# Antibody substitutions against a pyridoxamine 5'-phosphate oxidase domain protein

The target is the pyridoxamine 5'-phosphate oxidase N-terminal domain-containing protein.

Target sequence: MAKLLENNTLNELQTQVFNEAMTYVATVDEQGNPQLAPKGSLKVLDDKHLIFIEYSYGHTYENIKANGKVAASAWGLESKKAFRVEGKATLQKDTDFANEYLAGTGRENDVVTIIEIERIYALN

Starting antibody Fv, with heavy chain (HC) and light chain (LC) each numbered sequentially: VH: EVQLVESGAEVKKPGSSVKVSCKASGDSSRVPKISWVRQAPGQGLEWMGGIIRSLGLANYAQKFQGRVTITADESTSTAYMELSSLRSEDTAVYYCARIRMQFRGGGHYQYSLDVWGQGTTVTVSS VL: QSALTQPASVSGSLGQSVTISCTGSSSLIGPYNYVSWYQQHPGKAPNLMIYDTNRASGVSNRFSGSKSGNTASLTISGLQAEDEADYYCSSGLGPLYIVFGGGTKLTVL

Co-folded model of the target and the binder:
């Protein structure tokens, strides 16, 4: 059963899981329709934030632009532990940080998405 | 070429606060990404926290959570670290350093502190 | 206790080579986690020497970095008297989530 953890900061194991596993991001549109997409570039920015590069501009992007509501989950193959974060996403384009983050990636004209972690769940 | 210049030494009483400044100069008027690192006498380097001004984000090492506040003023190209409820064990040299972020492929990044301030000595004595 | 483990001290003779190790968990040192090395002389600020396997600007080619498994290594060849200093490794779990090793004092004999 999923268990809500007492704090909203990533520990070392959770950080490893989000940095190393394929992460799926869930979003919702204004009518309540869900979307789930893999975000292979998702990484930990710090113990309170996740980050990924948006370059496909599908429903996940439109939903985040509209309301910022996100969840992200990952399963660590080595640890066999799975976690979900729930939070609020914002978009960055052509800012100093975004330009530096995207330099050398081949995605220099794309969008950086930052997730503020509000809740962390252990899924197993 | 970026240079970081810190404010002068401070002598403080226990229970008070200290605010150390770190002014960036060089080829930009912008505050770079800044870490704060301290070093008590005879001790190693200890990461305290940092700020990414363009994101409005600051983060802190768990040990300092609740006592440290890191801010930045873009108009003066200056970052600040304020440490409250000072104790004698807070006696240390406080460094600011620029965070460099370099893409290494596959969604992975290297982080380093490539430019350092000269250090600010803070002495907490009763 | 630091999450990155360095020996407290190492020594070497002038002209010899020494290696300083830095060991951590796979979340800190692994195939996709990169270690930086800093040199600090007494009374001075640290200086970035190595980021992963690259030398920082102005750093002698006597300094090199390597990684194997969960251990990063700083190798200093052709030891000189001015190499006597403290050396720190660091790794980041993110740009606002940085960890330092405990430091290694290098003595040049």
């Amino acid at each position: 059963m999923a268990k809500l953890l007492e704090n909203n900061t990533l520990n070392e194991l959770q950080t490893q899981v989000f940095n190393e596993a394929m992460t799926y991001v869930a979003t919702v549109d204004e009518q309540g329709n869900p979307q789930l997409a893999p975000k292979g570039s998702l990484k930990v920015l710090d113990d309170k934030h996740l980050i990924f590069i948006e370059y496909s501009y599908g429903h996940t992007y439109e939903n985040i632009k509209a309301n910022g509501k996100v969840a992200a989950s990952a399963w660590g193959l080595e640890s066999k532990k799975a976690f979900r974060v729930e939070g609020k996403a914002t978009l960055q384009k052509d800012t100093d940080f975004a330009n530096e983050y995207l330099a050398g990636t081949g995605r220099e004209n794309d969008v950086v998405t930052i997730i503020e972690i509000e809740r962390i769940y252990a899924l197993n | 070429e970026v240079q970081l210049v810190e404010s002068g030494a401070e002598v403080k009483k226990p229970g008070s606060s200290v605010k150390v400044s770190c002014k960036a100069s060089g080829d930009s008027s912008r505050v770079p990404k800044i870490s704060w690192v301290r070093q008590a006498p005879g001790q190693g380097l200890e990461w305290m926290g940092g700020i990414i001004r363009s994101l409005g984000l600051a983060n802190y090492a768990q040990k300092f959570q609740g006592r440290v506040t890191i801010t930045a003023d873009e108009s003066t190209s200056t970052a600040y670290m304020e440490l409250s409820s000072l104790r004698s064990e807070d006696t240390a040299v406080y460094y600011c350093a620029r965070i460099r972020m370099q893409f290494r492929g596959g969604g992975h990044y290297q982080y380093s502190l490539d430019v350092w301030g000269q250090g600010t000595t803070v002495t907490v004595s009763s | 206790q630091s999450a990155l483990t360095q020996p407290a001290s190492v020594s070497g003779s002038l002209g010899q080579s020494v290696t300083i190790s830095c060991t951590g968990s796979s979340s800190l040192i692994g195939p996709y986690n990169y270690v930086s090395w800093y040199q600090q002389h007494p009374g001075k600020a640290p200086n970035l020497m190595i980021y992963d396997t690259n030398r920082a600007s102005g750093v002698s080619n006597r300094f090199s970095g390597s990684k194997s498994g969960n251990t990063a290594s700083l190798t200093i060849s052709g030891l000189q008297a001015e190499d006597e200093a403290d050396y720190y490794c660091s790794s980041g779990l993110g740009p606002l989530y940085i960890v330092f090793g405990g430091g290694t004092k290098l003595t040049v004999l």

Every structure and binding outcome here is a computational prediction, not a measurement.

## Trial 1: HC L57K and LC L96D

Problem: HC L57 rests against target H49, and LC L96 against target D46. After HC L57K and LC L96D, does predicted binding go down?

Solution: Yes, it goes down, and the starting design stays. The variant cannot be placed reliably on the target, so its contacts are unknown. Both substitutions put charge where a leucine packed, and aspartate beside target D46 may be repelled, but either could be responsible.

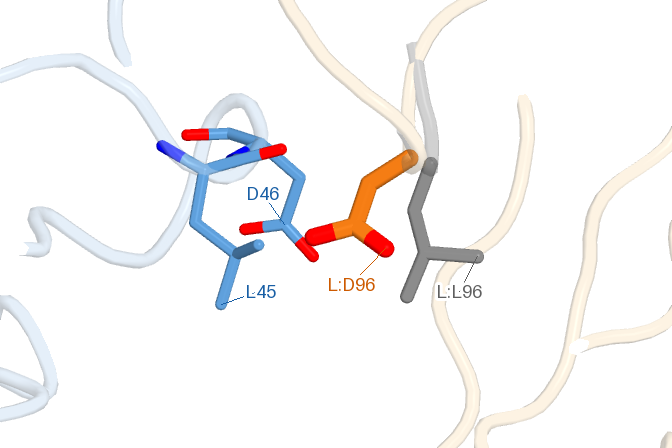
LC L96D is overlaid on the earlier pose near target L45 and D46, with the old side chain gray, the new one orange and target residues blue. Throughout, dashed lines are the polar contacts of just the one model drawn; a bond that most other predictions lack is treated as absent in the text.

## Trial 2: HC K33R and HC S54L

Problem: HC K33 lies against target F97 and forms a salt bridge with target E100, while HC S54 grazes target Q92 and F97. With HC K33R and HC S54L, does the modelled binder hold on any differently?

Solution: Yes, it is predicted to hold less well, and neither substitution is kept. No dependable pose emerges. Arginine preserves the positive charge, so its broader tip or the loss of the serine hydroxyl may be the difficulty.

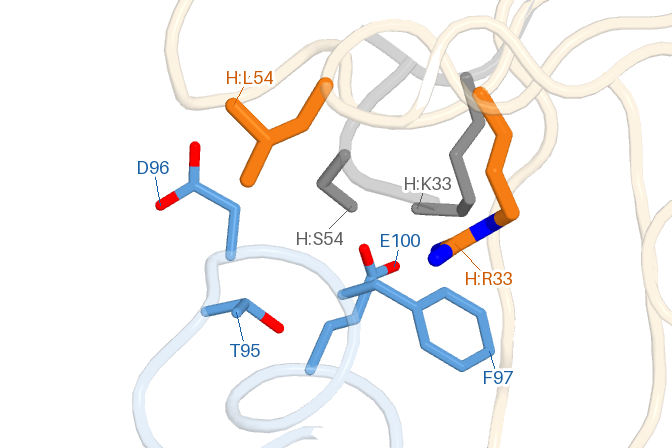
HC K33R and HC S54L are overlaid on the earlier pose beside target D96, F97 and E100.

## Trial 3: HC K33N and LC L93Y

Problem: HC K33 contacts target F97 and E100, and LC L93 touches target T15. Would HC K33N with LC L93Y be a step backward?

Solution: Yes, predicted binding worsens, so the starting design remains. The complex is too uncertain to read. A short, polar asparagine may be a poor partner for the ring of target F97, though its effect cannot be separated from the tyrosine's.

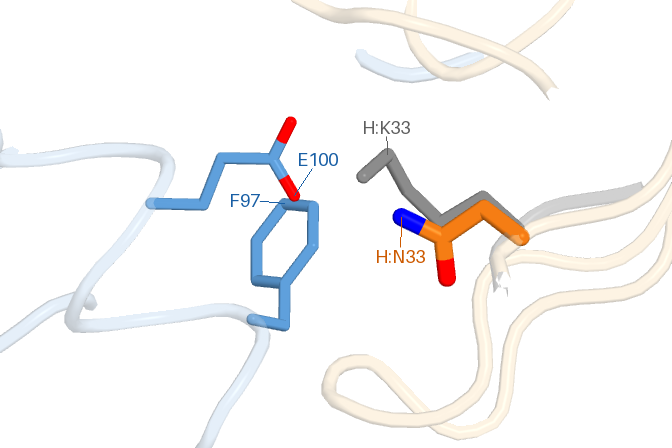
HC K33N is superimposed on the earlier pose near target F97 and E100.

## Trial 4: HC I52V and HC H108T

Problem: HC I52 sits against target F97, and HC H108 only brushes target N19 and K43. Is it correct to say that HC I52V with HC H108T outperforms the best design so far?

Solution: No, it is predicted to underperform and is set aside. Valine is one carbon smaller than isoleucine and might cover less of target F97, but there is no trustworthy pose to confirm this.

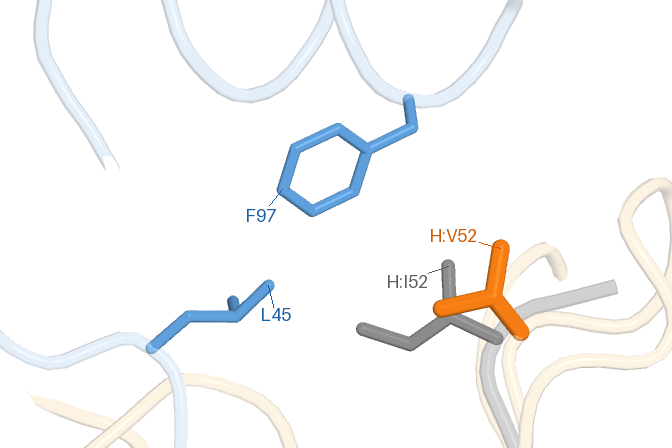
HC I52V is overlaid on the earlier pose with target L45 and F97.

## Trial 5: HC Y109V and LC L96K

Problem: HC Y109 packs against target Y101 and hydrogen-bonds to its backbone, while LC L96 touches target D46. Do HC Y109V and LC L96K lower predicted binding?

Solution: Yes, it falls, and the starting design stands. The variant's placement is unresolved. Valine has neither a ring nor a side-chain hydrogen-bond donor, so it probably cannot replace tyrosine here. Any attraction between the lysine and target D46 appears insufficient to rescue the pair.

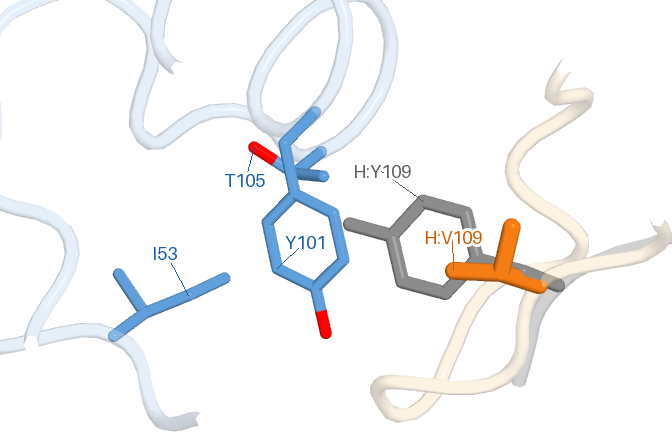
HC Y109V is superimposed on the earlier pose among target I53, Y101 and T105.

## Trial 6: HC G107N and HC Y109W

Problem: HC G107 scarcely reaches target K43, and HC Y109 packs and hydrogen-bonds at target Y101. If we swap in HC G107N and HC Y109W, does the binder's grip change?

Solution: Yes, it is predicted to hold on far better, and both substitutions carry forward. HC N107 meets target S41 and hydrogen-bonds to its backbone. HC W109 keeps both interactions with target Y101 and adds packing against target K43 and I53. Elsewhere, HC R100 gains a salt bridge to target E100, while HC K33 leaves target F97.

Tryptophan's larger ring likely covers more surface while still donating a hydrogen bond, and asparagine supplies a polar side chain where glycine has none. Neither can be credited alone.

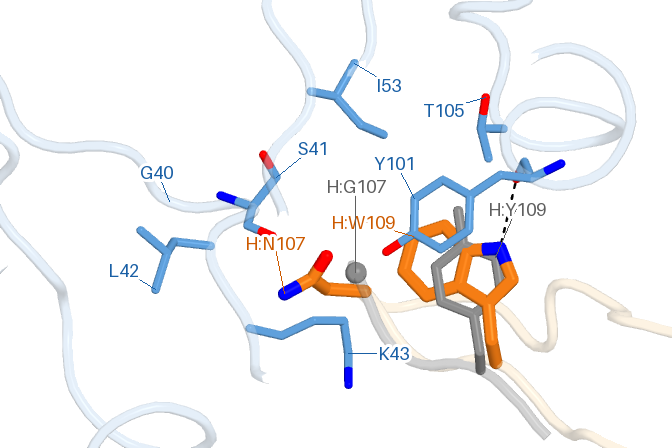
HC Y109W and HC G107N appear with target S41, K43, I53 and Y101.

## Trial 7: HC N59D and HC R100S

Problem: HC N59 hydrogen-bonds to target D47, and HC R100 forms a salt bridge with target E100. Would HC N59D with HC R100S set the binder back?

Solution: Yes, predicted binding worsens greatly, and the trial 6 design stays. No reliable pose is available, but charge offers a plausible reason: one substitution puts a carboxylate near target D46 and D47, and the other removes a positive partner of target E100.

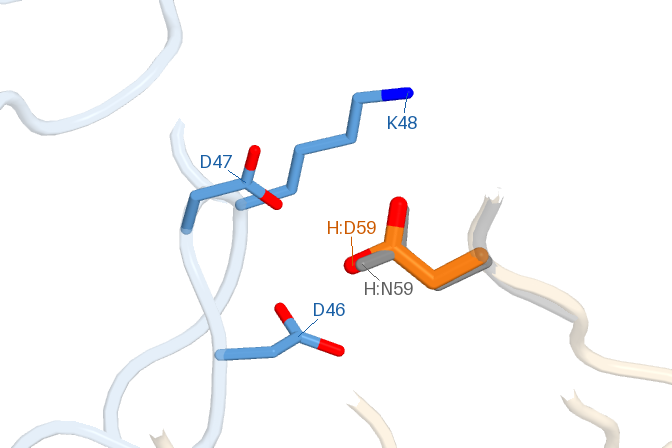
HC N59D is overlaid on the earlier pose beside target D46, D47 and K48.

## Trial 8: LC L93W

Problem: LC L93 packs only against target T15. Is it fair to say that LC L93W outperforms the best design so far?

Solution: Yes, it is predicted to bind better and is kept. LC W93 reaches target L10, N11, E12, T15, V44 and D47. Nearby, LC S27 gains packing with target Q16, and LC Y32 with target N19 and E20. This substitution stands alone, so the gain belongs to it, probably because the broad indole spans surface that leucine cannot reach. Tyrosine in trial 3 came with another change, so whether a smaller ring would serve remains open.

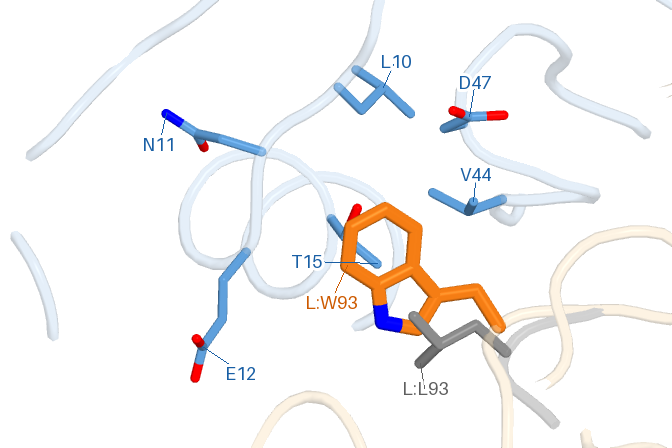
LC L93W appears among target L10, N11, E12, T15, V44 and D47.

## Trial 9: HC W109R and LC W93R

Problem: HC W109 contacts target K43, I53 and Y101, and LC W93 covers the patch around target T15 and V44. After HC W109R and LC W93R, does predicted binding drop?

Solution: Yes, sharply, and the trial 8 design remains. HC R109 packs and hydrogen-bonds at target Y101 but loses target K43 and I53. LC R93 forms a salt bridge with target E12, yet packs only against that residue and target T15. HC S54, LC S27 and LC Y32 also lose contacts. The new polar interactions apparently cannot replace broad aromatic packing.

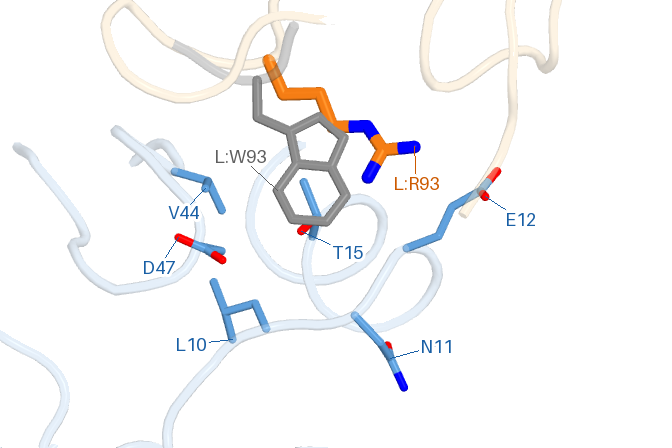
LC W93R is shown with target L10, N11, E12, T15, V44 and D47.

## Trial 10: HC I52L and HC F103L

Problem: HC I52 touches target F97, and HC F103 lies over target G104 and T105. With HC I52L and HC F103L, does the binder hold on any differently?

Solution: Yes, its predicted hold is much weaker, and both are discarded. The model gives no settled pose. Both positions stay hydrophobic, which suggests that shape matters: either isoleucine's branching or a flat ring against the target's loop.

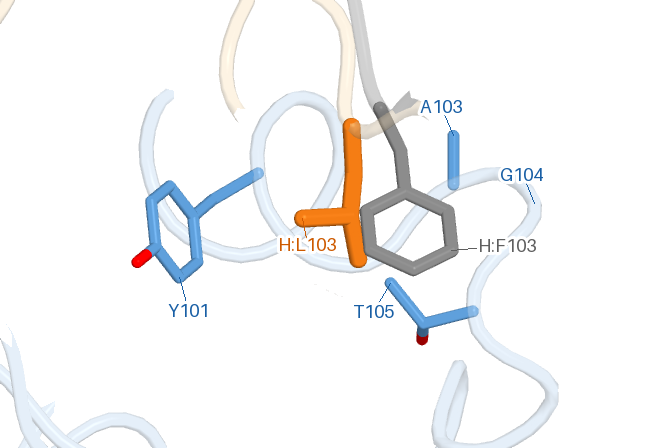
HC F103L is overlaid on the earlier pose near target Y101, A103, G104 and T105.

## Trial 11: HC N59Y and HC N107E

Problem: HC N59 hydrogen-bonds to target D47, while HC N107 touches target S41 and bonds to its backbone. Would HC N59Y with HC N107E be a step backward?

Solution: Yes, a large one for predicted binding, so both asparagines stay. The new contacts cannot be determined. Tyrosine may be too bulky beside target D47, and glutamate lacks the amide that lets asparagine donate hydrogen bonds.

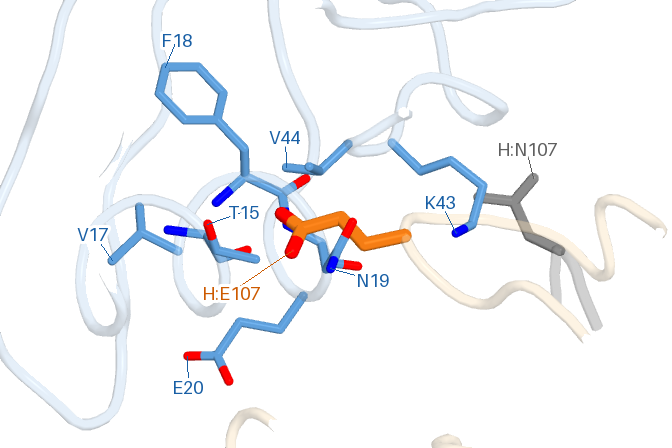
HC N107E is superimposed on the earlier pose near target N19, E20, K43 and V44.

## Trial 12: HC F103Y and LC W93L

Problem: HC F103 rests on target G104 and T105, and LC W93 spans the patch including target E12, T15 and V44. Is it correct that HC F103Y with LC W93L outperforms the best design so far?

Solution: No, it is predicted to underperform by a wide margin and is dropped. HC Y103 keeps the same partners, but LC L93 reaches only target T15. HC N107 loses its bond to target S41, and HC W109 and LC Y32 lose some packing. HC N107 and H108 gain hydrogen bonds to target K43, and HC N59 gains packing with target D46. Reversing trial 8 likely explains part of the decline, though the added hydroxyl may contribute.

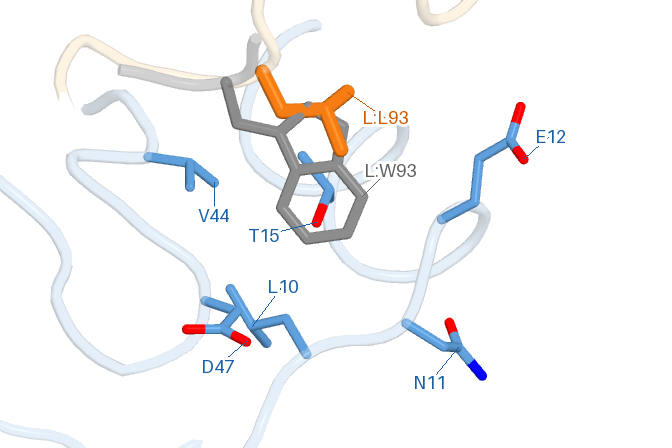
LC W93L appears with target L10, N11, E12, T15, V44 and D47.

## Trial 13: HC K33V and HC S54R

Problem: HC K33 forms a salt bridge with target E100, and HC S54 now hydrogen-bonds to the backbone of target F97. After HC K33V and HC S54R, does predicted binding go down?

Solution: No, it goes up instead, and both carry forward. HC V33 packs against target F97, and HC R54 against target D96. HC P32 settles onto target D96, F97 and E100, while HC R30 loses its packing and salt bridge with target D96, and HC L55 leaves target F97.

Compact, nonpolar valine may let this loop fit more closely than lysine, arginine or asparagine does, and HC R54 may suit the acidic surroundings. Their separate contributions are unknown.

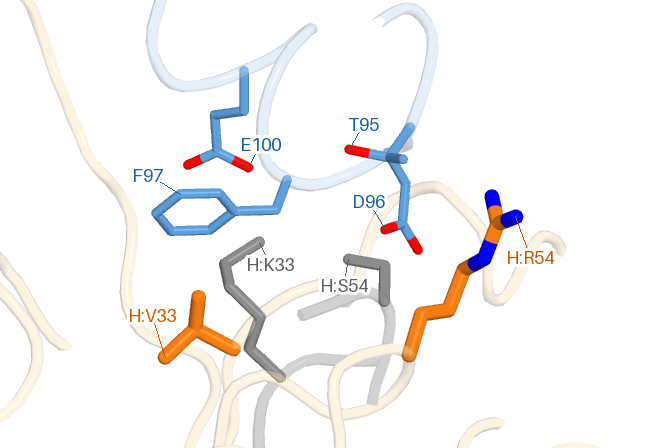
HC S54R and HC K33V are shown beside target T95, D96, F97 and E100.

## Trial 14: HC I52F and LC G94K

Problem: HC I52 now contacts target L45 and F97, and LC G94 skims target V44 and L45. If we swap in HC I52F and LC G94K, does the grip change?

Solution: Yes, it is predicted to weaken greatly, and neither is kept. No convincing pose results. Both substitutions add bulk near target L45, so crowding is plausible, as is a loss of glycine's backbone flexibility.

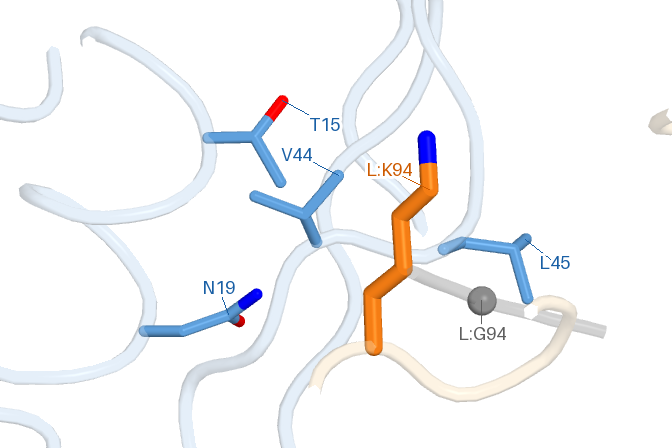
LC G94K appears with target T15, N19, V44 and L45.

## The resulting design and what the target wants

The best design overall comes from trial 13 and is predicted to bind far better than the start. It carries HC K33V, S54R, G107N and Y109W, plus LC L93W.

Final sequence: VH: EVQLVESGAEVKKPGSSVKVSCKASGDSSRVPVISWVRQAPGQGLEWMGGIIRRLGLANYAQKFQGRVTITADESTSTAYMELSSLRSEDTAVYYCARIRMQFRGGNHWQYSLDVWGQGTTVTVSS VL: QSALTQPASVSGSLGQSVTISCTGSSSLIGPYNYVSWYQQHPGKAPNLMIYDTNRASGVSNRFSGSKSGNTASLTISGLQAEDEADYYCSSGWGPLYIVFGGGTKLTVL

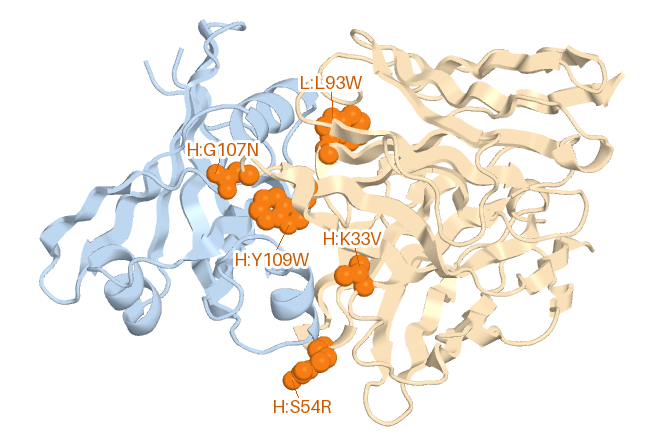
The whole final complex shows the target in pale blue and the binder in pale orange, with side chains that differ from the start as orange spheres.

The predictions favor broad aromatic side chains at two sites: tryptophan at LC 93 against target E12 and T15, and at HC 109 against target K43, I53 and Y101. Only the first is tested alone, so the other preferences are inferred from pairs.

Around target F97, they favor compact hydrophobic residues, HC V33 and I52, with HC R54 beside target D96. HC F103 covers target G104 and T105, while HC L57 and LC L96 line the stretch from target L45 to H49. The favored polar partners are HC N59 for target D47, HC N107 for the target backbone around G40 and S41, and HC R100 for target E100.

The predictions argue against trading the tryptophans for charged or smaller residues, placing acids near target D46 and D47, and reshaping HC I52 or crowding target L45. Overall, they favor well-fitted packing, even at the cost of a salt bridge.